Mutations of a nanobody against an Actinomycetes peptidase domain protein

The target is a peptidase S24/S26A/S26B/S26C domain-containing protein from an Actinomycetes bacterium.

Target sequence: MTALTTIQIIGPSMEPCLRNNDVWVAKPGKVAHPGQIIVFREPGRPELLSVKRIDRATTDGWWVVADNPVGAIDSEQFGAVPFDAVVARLLFRIRPLFRRS

Starting nanobody (VHH), numbered sequentially along the chain: QVQLVESGGGLVQPGGSLRLSCAASGFTFSDHYMNWYRQVPGQGLEWVTSIDPEGDTVYADSVKGRFTVSRDNPKSTVSLQMNSLKPEDTGVYYCMALDEDDPYYPHWGQGTQVTVSS

Predicted structure:
């Protein structure tokens, strides 16, 4: 039995969809598809957990992109995310429930 | 057409238990994330728990170990068992459904009042 988890978002790279200090429900596991936002171990820095959107599959893993490209660190910088490096996928936001803008 | 109807609220003493139920209609229940939120006096809506289509759950820290969410897909119901209730659990409890493919358009129930007071 796999439990769901919560993830607090840090930083601006996934704005406007994810903002700093947003809390989301996530599903642990390695199953993911293009268009989804995943939590993963960053290539080359496996101690870091990062959050980005899957753009596409490649032979080496998922190509991920930041929703806010300004200053972002994504697959343009670290390459494809190995499929085994995926930790969870985001499902929906629980805090804040409503967003004014 | 979409309808969520909560029931089971009431007045209970601290340490007591209540079981809330939410009956759903007008959508494909088995494809939805089901959620409980509560409106606490003097605060906004607070997330309590979620359960996904496969039955996997997650809880707010304030209720973990005391509350249990479950779903019955054939009956289109989600339930919340609330044990060891505290005055802080007082509020209006809302059932909320999110389509797995369109989670930005929640469907809300009307709420059921839970009051924990000695």
């Amino acid at each position: 039995m796999t439990a769901l988890t919560t993830i607090q978002i840090i930083g601006p790279s996934m704005e406007p969809c994810l903002r700093n200090n947003d809390v989301w429900v996530a599903k642990p596991g390695k199953v993911a598809h293009p268009g989804q936002i995943i939590v993963f171990r960053e290539p080359g820095r496996p101690e870091l957990l990062s959050v980005k959107r899957i753009d596409r599959a490649t032979t080496d893993g998922w190509w991920v992109v930041a929703d806010n490209p300004v200053g972002a660190i994504d697959s343009e910088q670290f390459g494809a995310v190995p499929f085994d490096a995926v930790v969870a996928r985001l499902l929906f936001r629980i805090r804040p429930l409503f967003r004014r803008s | 057409q979409v309808q969520l109807v909560e029931s089971g609220g009431g007045l209970v003493q601290p340490g007591g238990s209540l079981r809330l139920s939410c009956a759903a209609s007008g959508f494909t229940f088995s494809d939805h994330y089901m959620n409980w939120y509560r409106q606490v006096p003097g605060q906004g809506l607070e997330w309590v728990t979620s359960i996904d289509p496969e039955g996997d759950t997650v809880y707010a820290d304030s209720v973990k170990g005391r509350f249990t969410v479950s779903r019955d897909n054939p009956k289109s119901t989600v339930s919340l068992q609330m044990n060891s209730l505290k005055p802080e659990d007082t509020g209006v409890y809302y059932c909320m459904a999110l389509d797995e493919d369109d989670p930005y358009y929640p469907h809300w129930g009307q709420g059921t009042q839970v009051t924990v007071s000695s």

All structures here are predicted, and every statement about binding rests on a computed assessment of their interfaces, not on measurement.

The first candidate carries Asp101Tyr in CDR3, and its predicted affinity is essentially unchanged. Neither the aspartate nor the tyrosine makes steady contact with the target. The starting design remains the parent, meaning the best design so far and the one to which new mutations are applied.

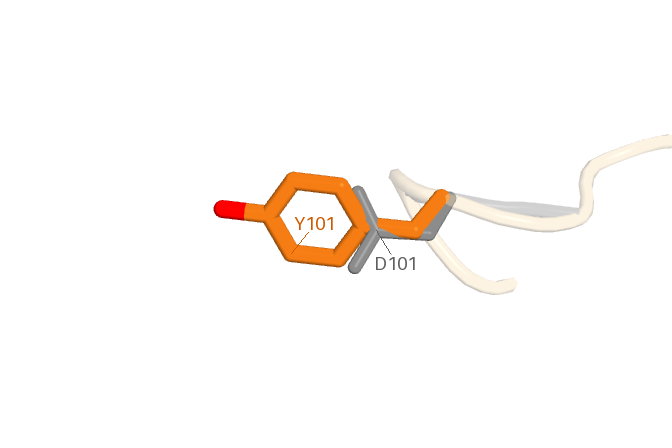
Asp101Tyr, with the old side chain gray and the new one orange; target residues, blue in these close-ups, are too distant to be drawn here. These views use one predicted model apiece and draw its polar contacts as dashes; the description keeps to bonds found in a majority of the models.

Val58Tyr/Leu98Phe is expected to be a far weaker binder. In the parent, Val58 of CDR2 rests against target Leu4, Thr5 and Val25, and Leu98 of CDR3 against target Phe92. The candidate has no reliably modelled binding position. Either aromatic ring may be too bulky for the space it inherits.

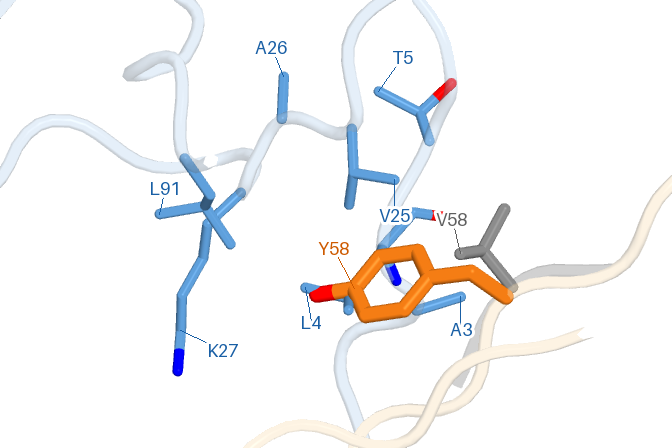
Val58Tyr, overlaid on the parent's pose, near target Leu4, Thr5 and Val25.

With Asp52Val in CDR2, predicted affinity decreases. Valine keeps the contact with target Leu4 but cannot form the aspartate's salt bridge to target Lys27. Binder Asp56 also leaves target Thr2, while binder Tyr37 gains a hydrogen bond to the backbone of target Ile94. The lost charge pairing probably outweighs that gain.

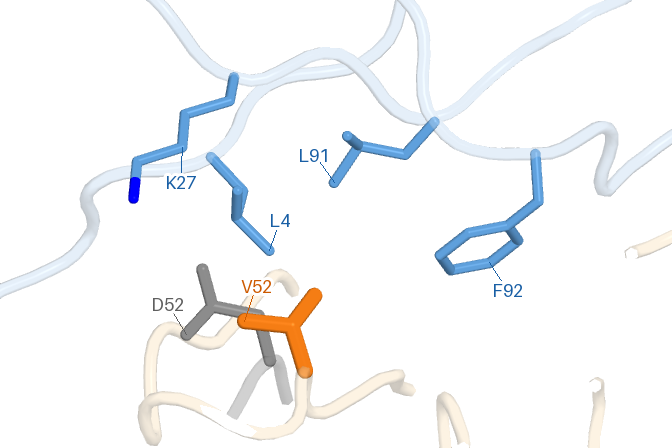
Asp52Val with target Leu4, Lys27, Leu91 and Phe92.

Asp52Ile/Leu98Ser comes out far behind in the prediction. Ile52 reaches target Leu91 as well as Leu4, and the Tyr37 hydrogen bond reappears, but neither position 52 nor binder Glu54 now pairs with target Lys27. The small, polar Ser98 also gives up the contact with target Phe92. Both losses may contribute.

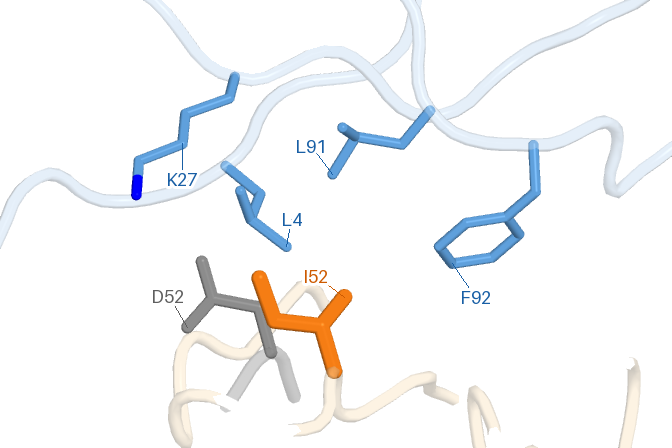
Asp52Ile with target Leu4, Lys27, Leu91 and Phe92.

Predicted affinity decreases sharply for Thr57Val/Val58Asn, and the model cannot place this candidate with confidence. The parent's Thr57 forms a main-chain hydrogen bond with target Leu4, which valine could in principle retain. Asn58 would bring a polar amide to the largely nonpolar patch around target Leu4 and Val25, a plausible cause that the pair cannot establish.

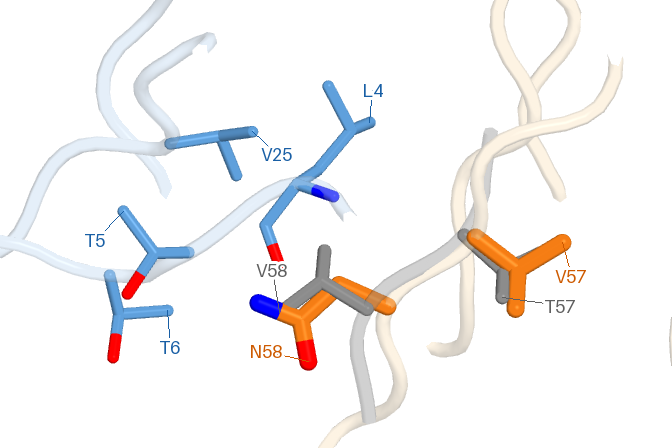
Thr57Val/Val58Asn with target Leu4, Thr5, Thr6 and Val25.

Asn35Asp/Asp52Thr also falls far behind in the prediction, with an uncertain binding position. Asn35, in CDR1, only grazes target Phe92 in the parent. The mutations would put a negative charge near that nonpolar ring and remove one that pairs with target Lys27, and either could be costly.

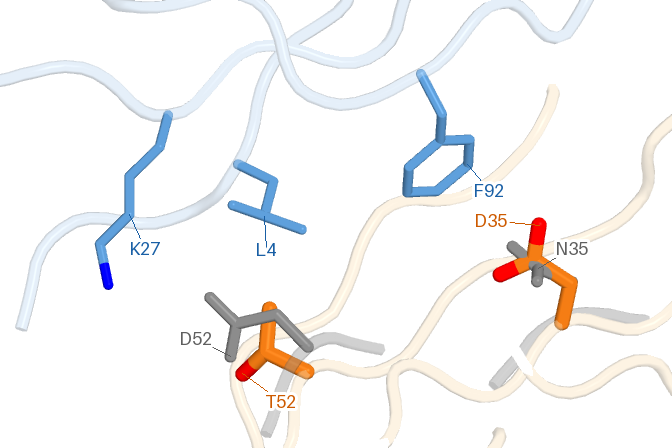
Asn35Asp/Asp52Thr with target Leu4, Lys27 and Phe92.

The Ser50Asp/Val58Tyr candidate is expected to be a much weaker binder. The parent's Ser50, in CDR2, lies against target Phe92, where a carboxylate would probably lose water without finding a partner. However, no dependable complex emerges, and Tyr58 has already appeared in one such candidate, so the cost of Asp50 itself is unknown.

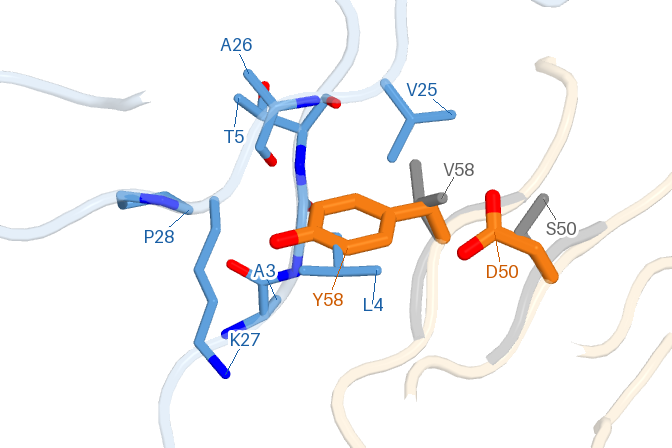
Ser50Asp/Val58Tyr, overlaid on the parent's pose, with target residues including Leu4, Thr5, Val25 and Lys27.

For Val58Met alone, predicted affinity decreases greatly, and the binding position again becomes uncertain. Methionine is hydrophobic like valine, but longer, unbranched and more flexible. This suggests that the site formed by target Leu4, Thr5 and Val25 requires a particular compact shape as well as nonpolar character.

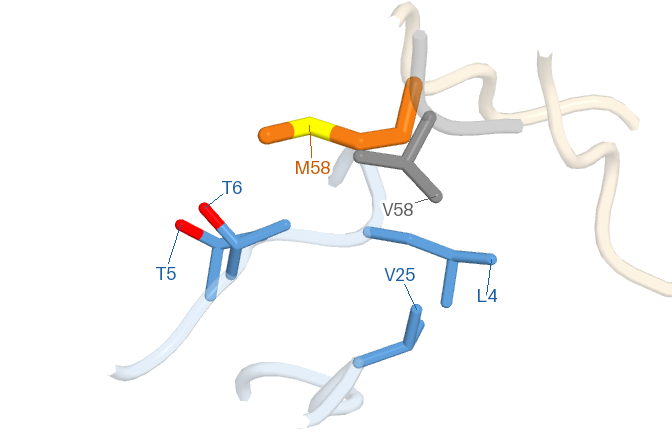
Val58Met with target Leu4, Thr5, Thr6 and Val25.

Tyr33Trp/Tyr104Glu comes out far behind in the prediction. In the parent, Tyr33 of CDR1 sits against target Leu91 and Phe92, whereas Tyr104 of CDR3 only brushes target Cys17 and Trp24. The larger tryptophan may fit poorly, but without a trustworthy model of the complex its effect cannot be separated from that of the glutamate.

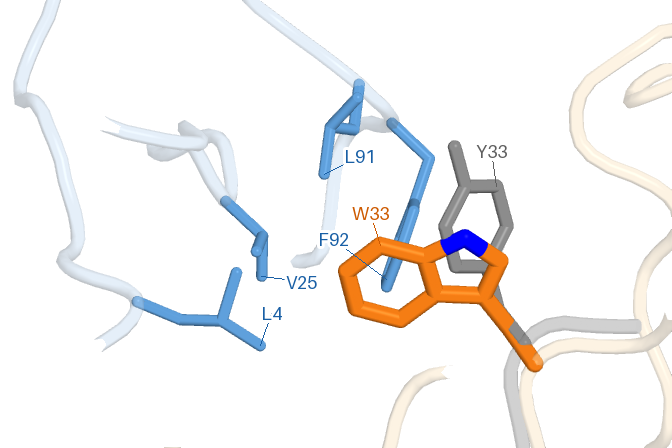
Tyr33Trp with target Leu4, Val25, Leu91 and Phe92.

Tyr33His is expected to be a weaker binder. Histidine still touches target Leu91 and Phe92, and the binder even gains a hydrogen bond from Asp56 to the target Thr2 backbone and a salt bridge from Glu100 to target Arg89. The contacts alone therefore do not explain the decline, though the smaller, more polar ring may cover this hydrophobic surface less well.

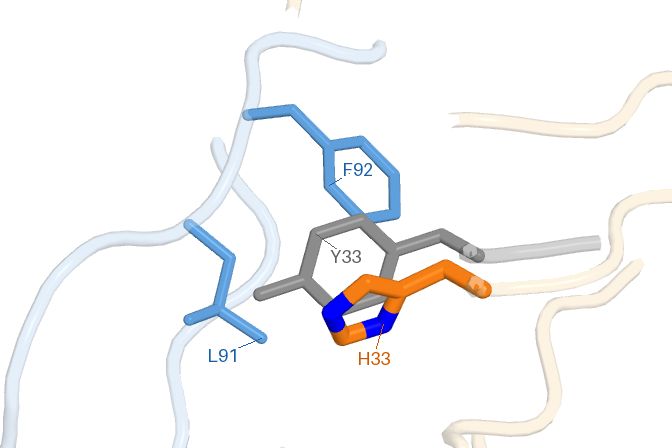
Tyr33His with target Leu91 and Phe92.

With Ser50Ala/Asp101Tyr, predicted affinity increases. Ala50 meets target Phe92 as serine did, and Tyr101 still has no stable partner on the target. Because Asp101Tyr alone made little difference, the gain probably comes from alanine, which stays small while removing a hydroxyl from beside a nonpolar ring. This candidate becomes the parent, and both mutations are carried forward.

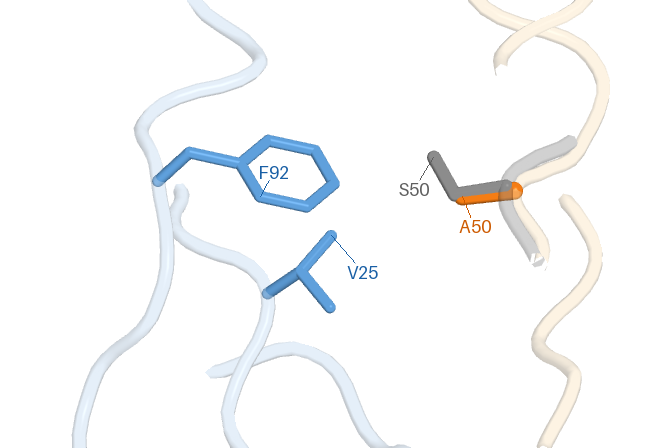
Ser50Ala with target Val25 and Phe92.

Leu98Ile comes out behind the new parent in the prediction. Isoleucine keeps the contact with target Phe92, but binder Ala50 loses its own contact with that ring. Moving the branch point closer to the backbone may disturb how the binder's side chains fit together around Phe92.

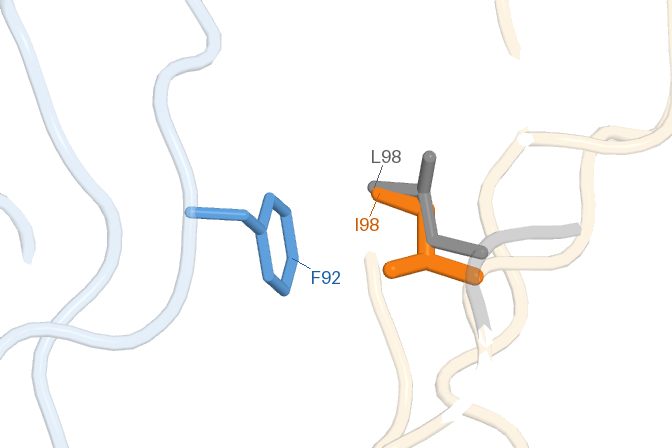
Leu98Ile with target Phe92.

Asp52Glu/Val58Ala is expected to be a far weaker binder. Glu52 preserves the Leu4 contact and the Lys27 salt bridge on the target, whereas Ala58 touches only target Leu4 and no longer reaches Thr5 or Val25. An underfilled site at position 58 is the more visible defect, although the longer acid may also carry a cost.

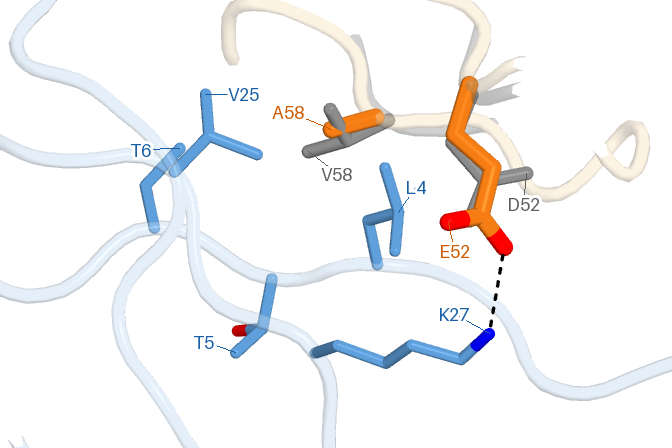
Asp52Glu/Val58Ala with target Leu4, Thr5, Thr6, Val25 and Lys27.

Tyr104Asp/Pro106Gly, both in CDR3, comes out ahead in the prediction. Neither position holds a steady target contact before or after mutation, so direct contacts offer no explanation. Glycine may free the loop, and aspartate may suit the target's arginine-rich C-terminal region, but neither effect is isolated. Both mutations pass into the new parent.

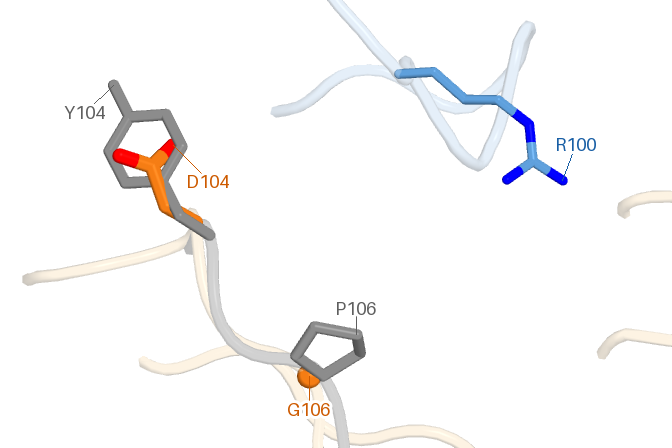
Tyr104Asp/Pro106Gly with target Arg100.

Predicted affinity decreases steeply with Asp52Tyr/Val58Ser, and no convincing binding position is found. Tyrosine cannot replace the salt bridge to target Lys27, and serine offers little nonpolar surface to target Leu4 and Val25. Both positions have already proved sensitive on their own, so both may matter here.

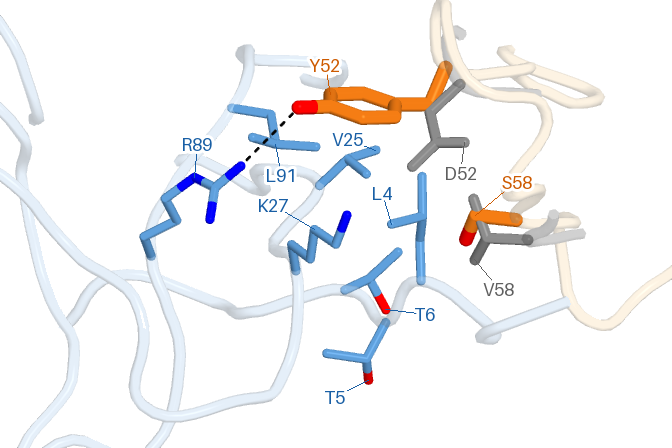
Asp52Tyr/Val58Ser with target residues including Leu4, Val25, Lys27 and Leu91.

Glu54Arg/Val58His, in CDR2, is likewise expected to be a much weaker binder and cannot be placed reliably. Arginine would turn the parent's salt bridge between Glu54 and target Lys27 into a meeting of like charges, while histidine would put a polar ring in the valine's site. The pair does not reveal the separate cost of reversing the charge.

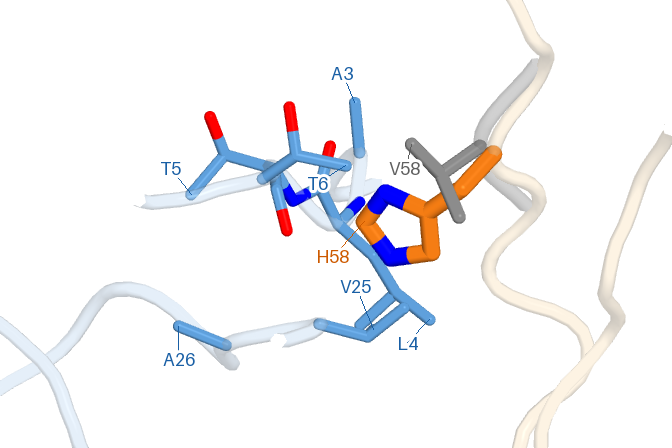
Val58His, overlaid on the parent's pose, near target Leu4, Thr5, Thr6 and Val25.

With Glu100Asp in CDR3, predicted affinity increases. The glutamate has no steady target contact, and the aspartate only skims target Phe92. The larger change is next door, where binder Tyr101 now lies against target Cys17 and Trp24 and forms a main-chain hydrogen bond with target Arg93. The shorter acid appears to let the loop settle against this target strand. The candidate becomes the parent.

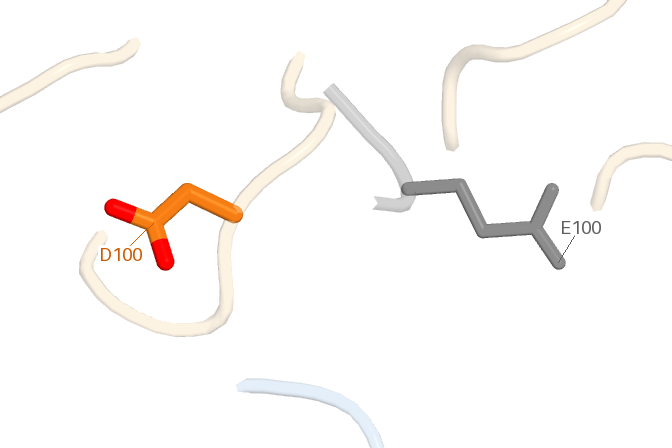
Glu100Asp, with the old binder overlaid on the new pose and no target residue near enough to be drawn.

Asn35His/Asp102Thr comes out far behind in the prediction. His35 touches target Phe92, as Asn35 does in this parent, while Thr102 in CDR3 touches target Arg93 without the aspartate's salt bridge. Binder Asp104 takes up a salt bridge to that arginine, and Tyr101 trades target Cys17 for Leu91. Crowding at position 35 or the rearranged loop could be responsible.

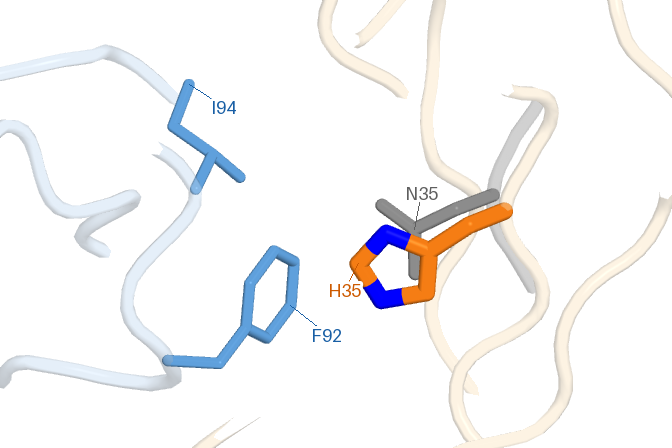
Asn35His with target Phe92 and Ile94.

Thr57Arg/Tyr101Trp comes out about level in the prediction. Arg57 keeps the main-chain hydrogen bond to target Leu4, which needs no particular side chain. Trp101 retains the tyrosine's contacts and adds target Phe92, and binder Asp104 gains a salt bridge to target Arg93. These additions bring no clear net benefit, and the parent is kept.

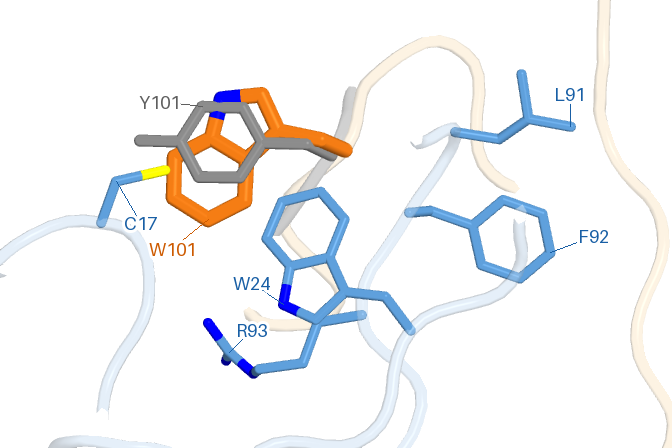
Tyr101Trp with target Cys17, Trp24, Leu91, Phe92 and Arg93.

The best design overall carries Ser50Ala/Glu100Asp/Asp101Tyr/Tyr104Asp/Pro106Gly. It is expected to be a far stronger binder than the starting nanobody, and its interface is modelled with confidence.

Final sequence: QVQLVESGGGLVQPGGSLRLSCAASGFTFSDHYMNWYRQVPGQGLEWVTAIDPEGDTVYADSVKGRFTVSRDNPKSTVSLQMNSLKPEDTGVYYCMALDDYDPDYGHWGQGTQVTVSS

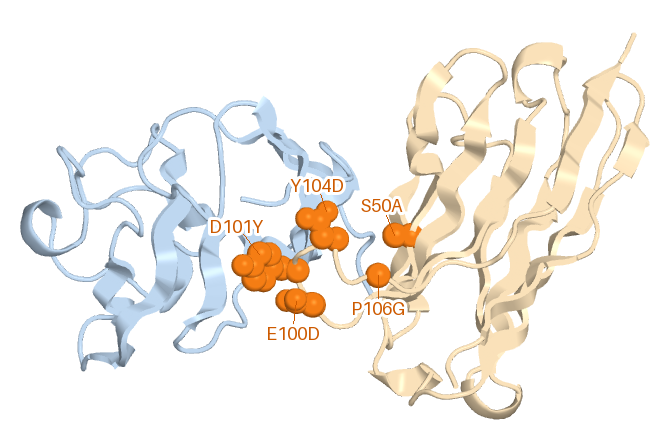
The final complex, with the target pale blue, the binder pale orange and the side chains that differ from the start shown as orange spheres.

The predictions favor a binder that closely fits this target's hydrophobic surface and meets its basic residues with acids. In CDR2, Val58 suits target Leu4, Thr5 and Val25: every candidate that replaces it falls far behind, although only methionine is tested alone. Asp52, Glu54 and Asp56 pair with target Lys27, and removing the charge at position 52 is unfavorable. Position 57 contributes through its backbone and appears more tolerant.

Around target Phe92, the predictions favor Tyr33 over histidine, a small nonpolar Ala50 and Leu98 over isoleucine, with Asn35 retained. Framework residues, none of them varied, extend the contact surface: Trp47 meets target Thr6 and Ile94, and Tyr37, Leu45 and Trp108 meet target Leu97.

In CDR3, the favored arrangement has a short acid at position 100 and an aromatic residue at 101, lying against target Cys17 and Trp24. In the final model, Asp102 pairs with target Arg93, Pro103 rests on target Arg93 and Leu97, and Asp104, introduced together with Gly106, touches target Phe98 and hydrogen-bonds to the target Arg99 backbone. The predictions argue mainly against changing the size or shape of position 58, stripping acids from around target Lys27, and adding bulk or polarity beside target Phe92 at positions 33, 35, 50 and 98, though much of that evidence comes from paired mutations.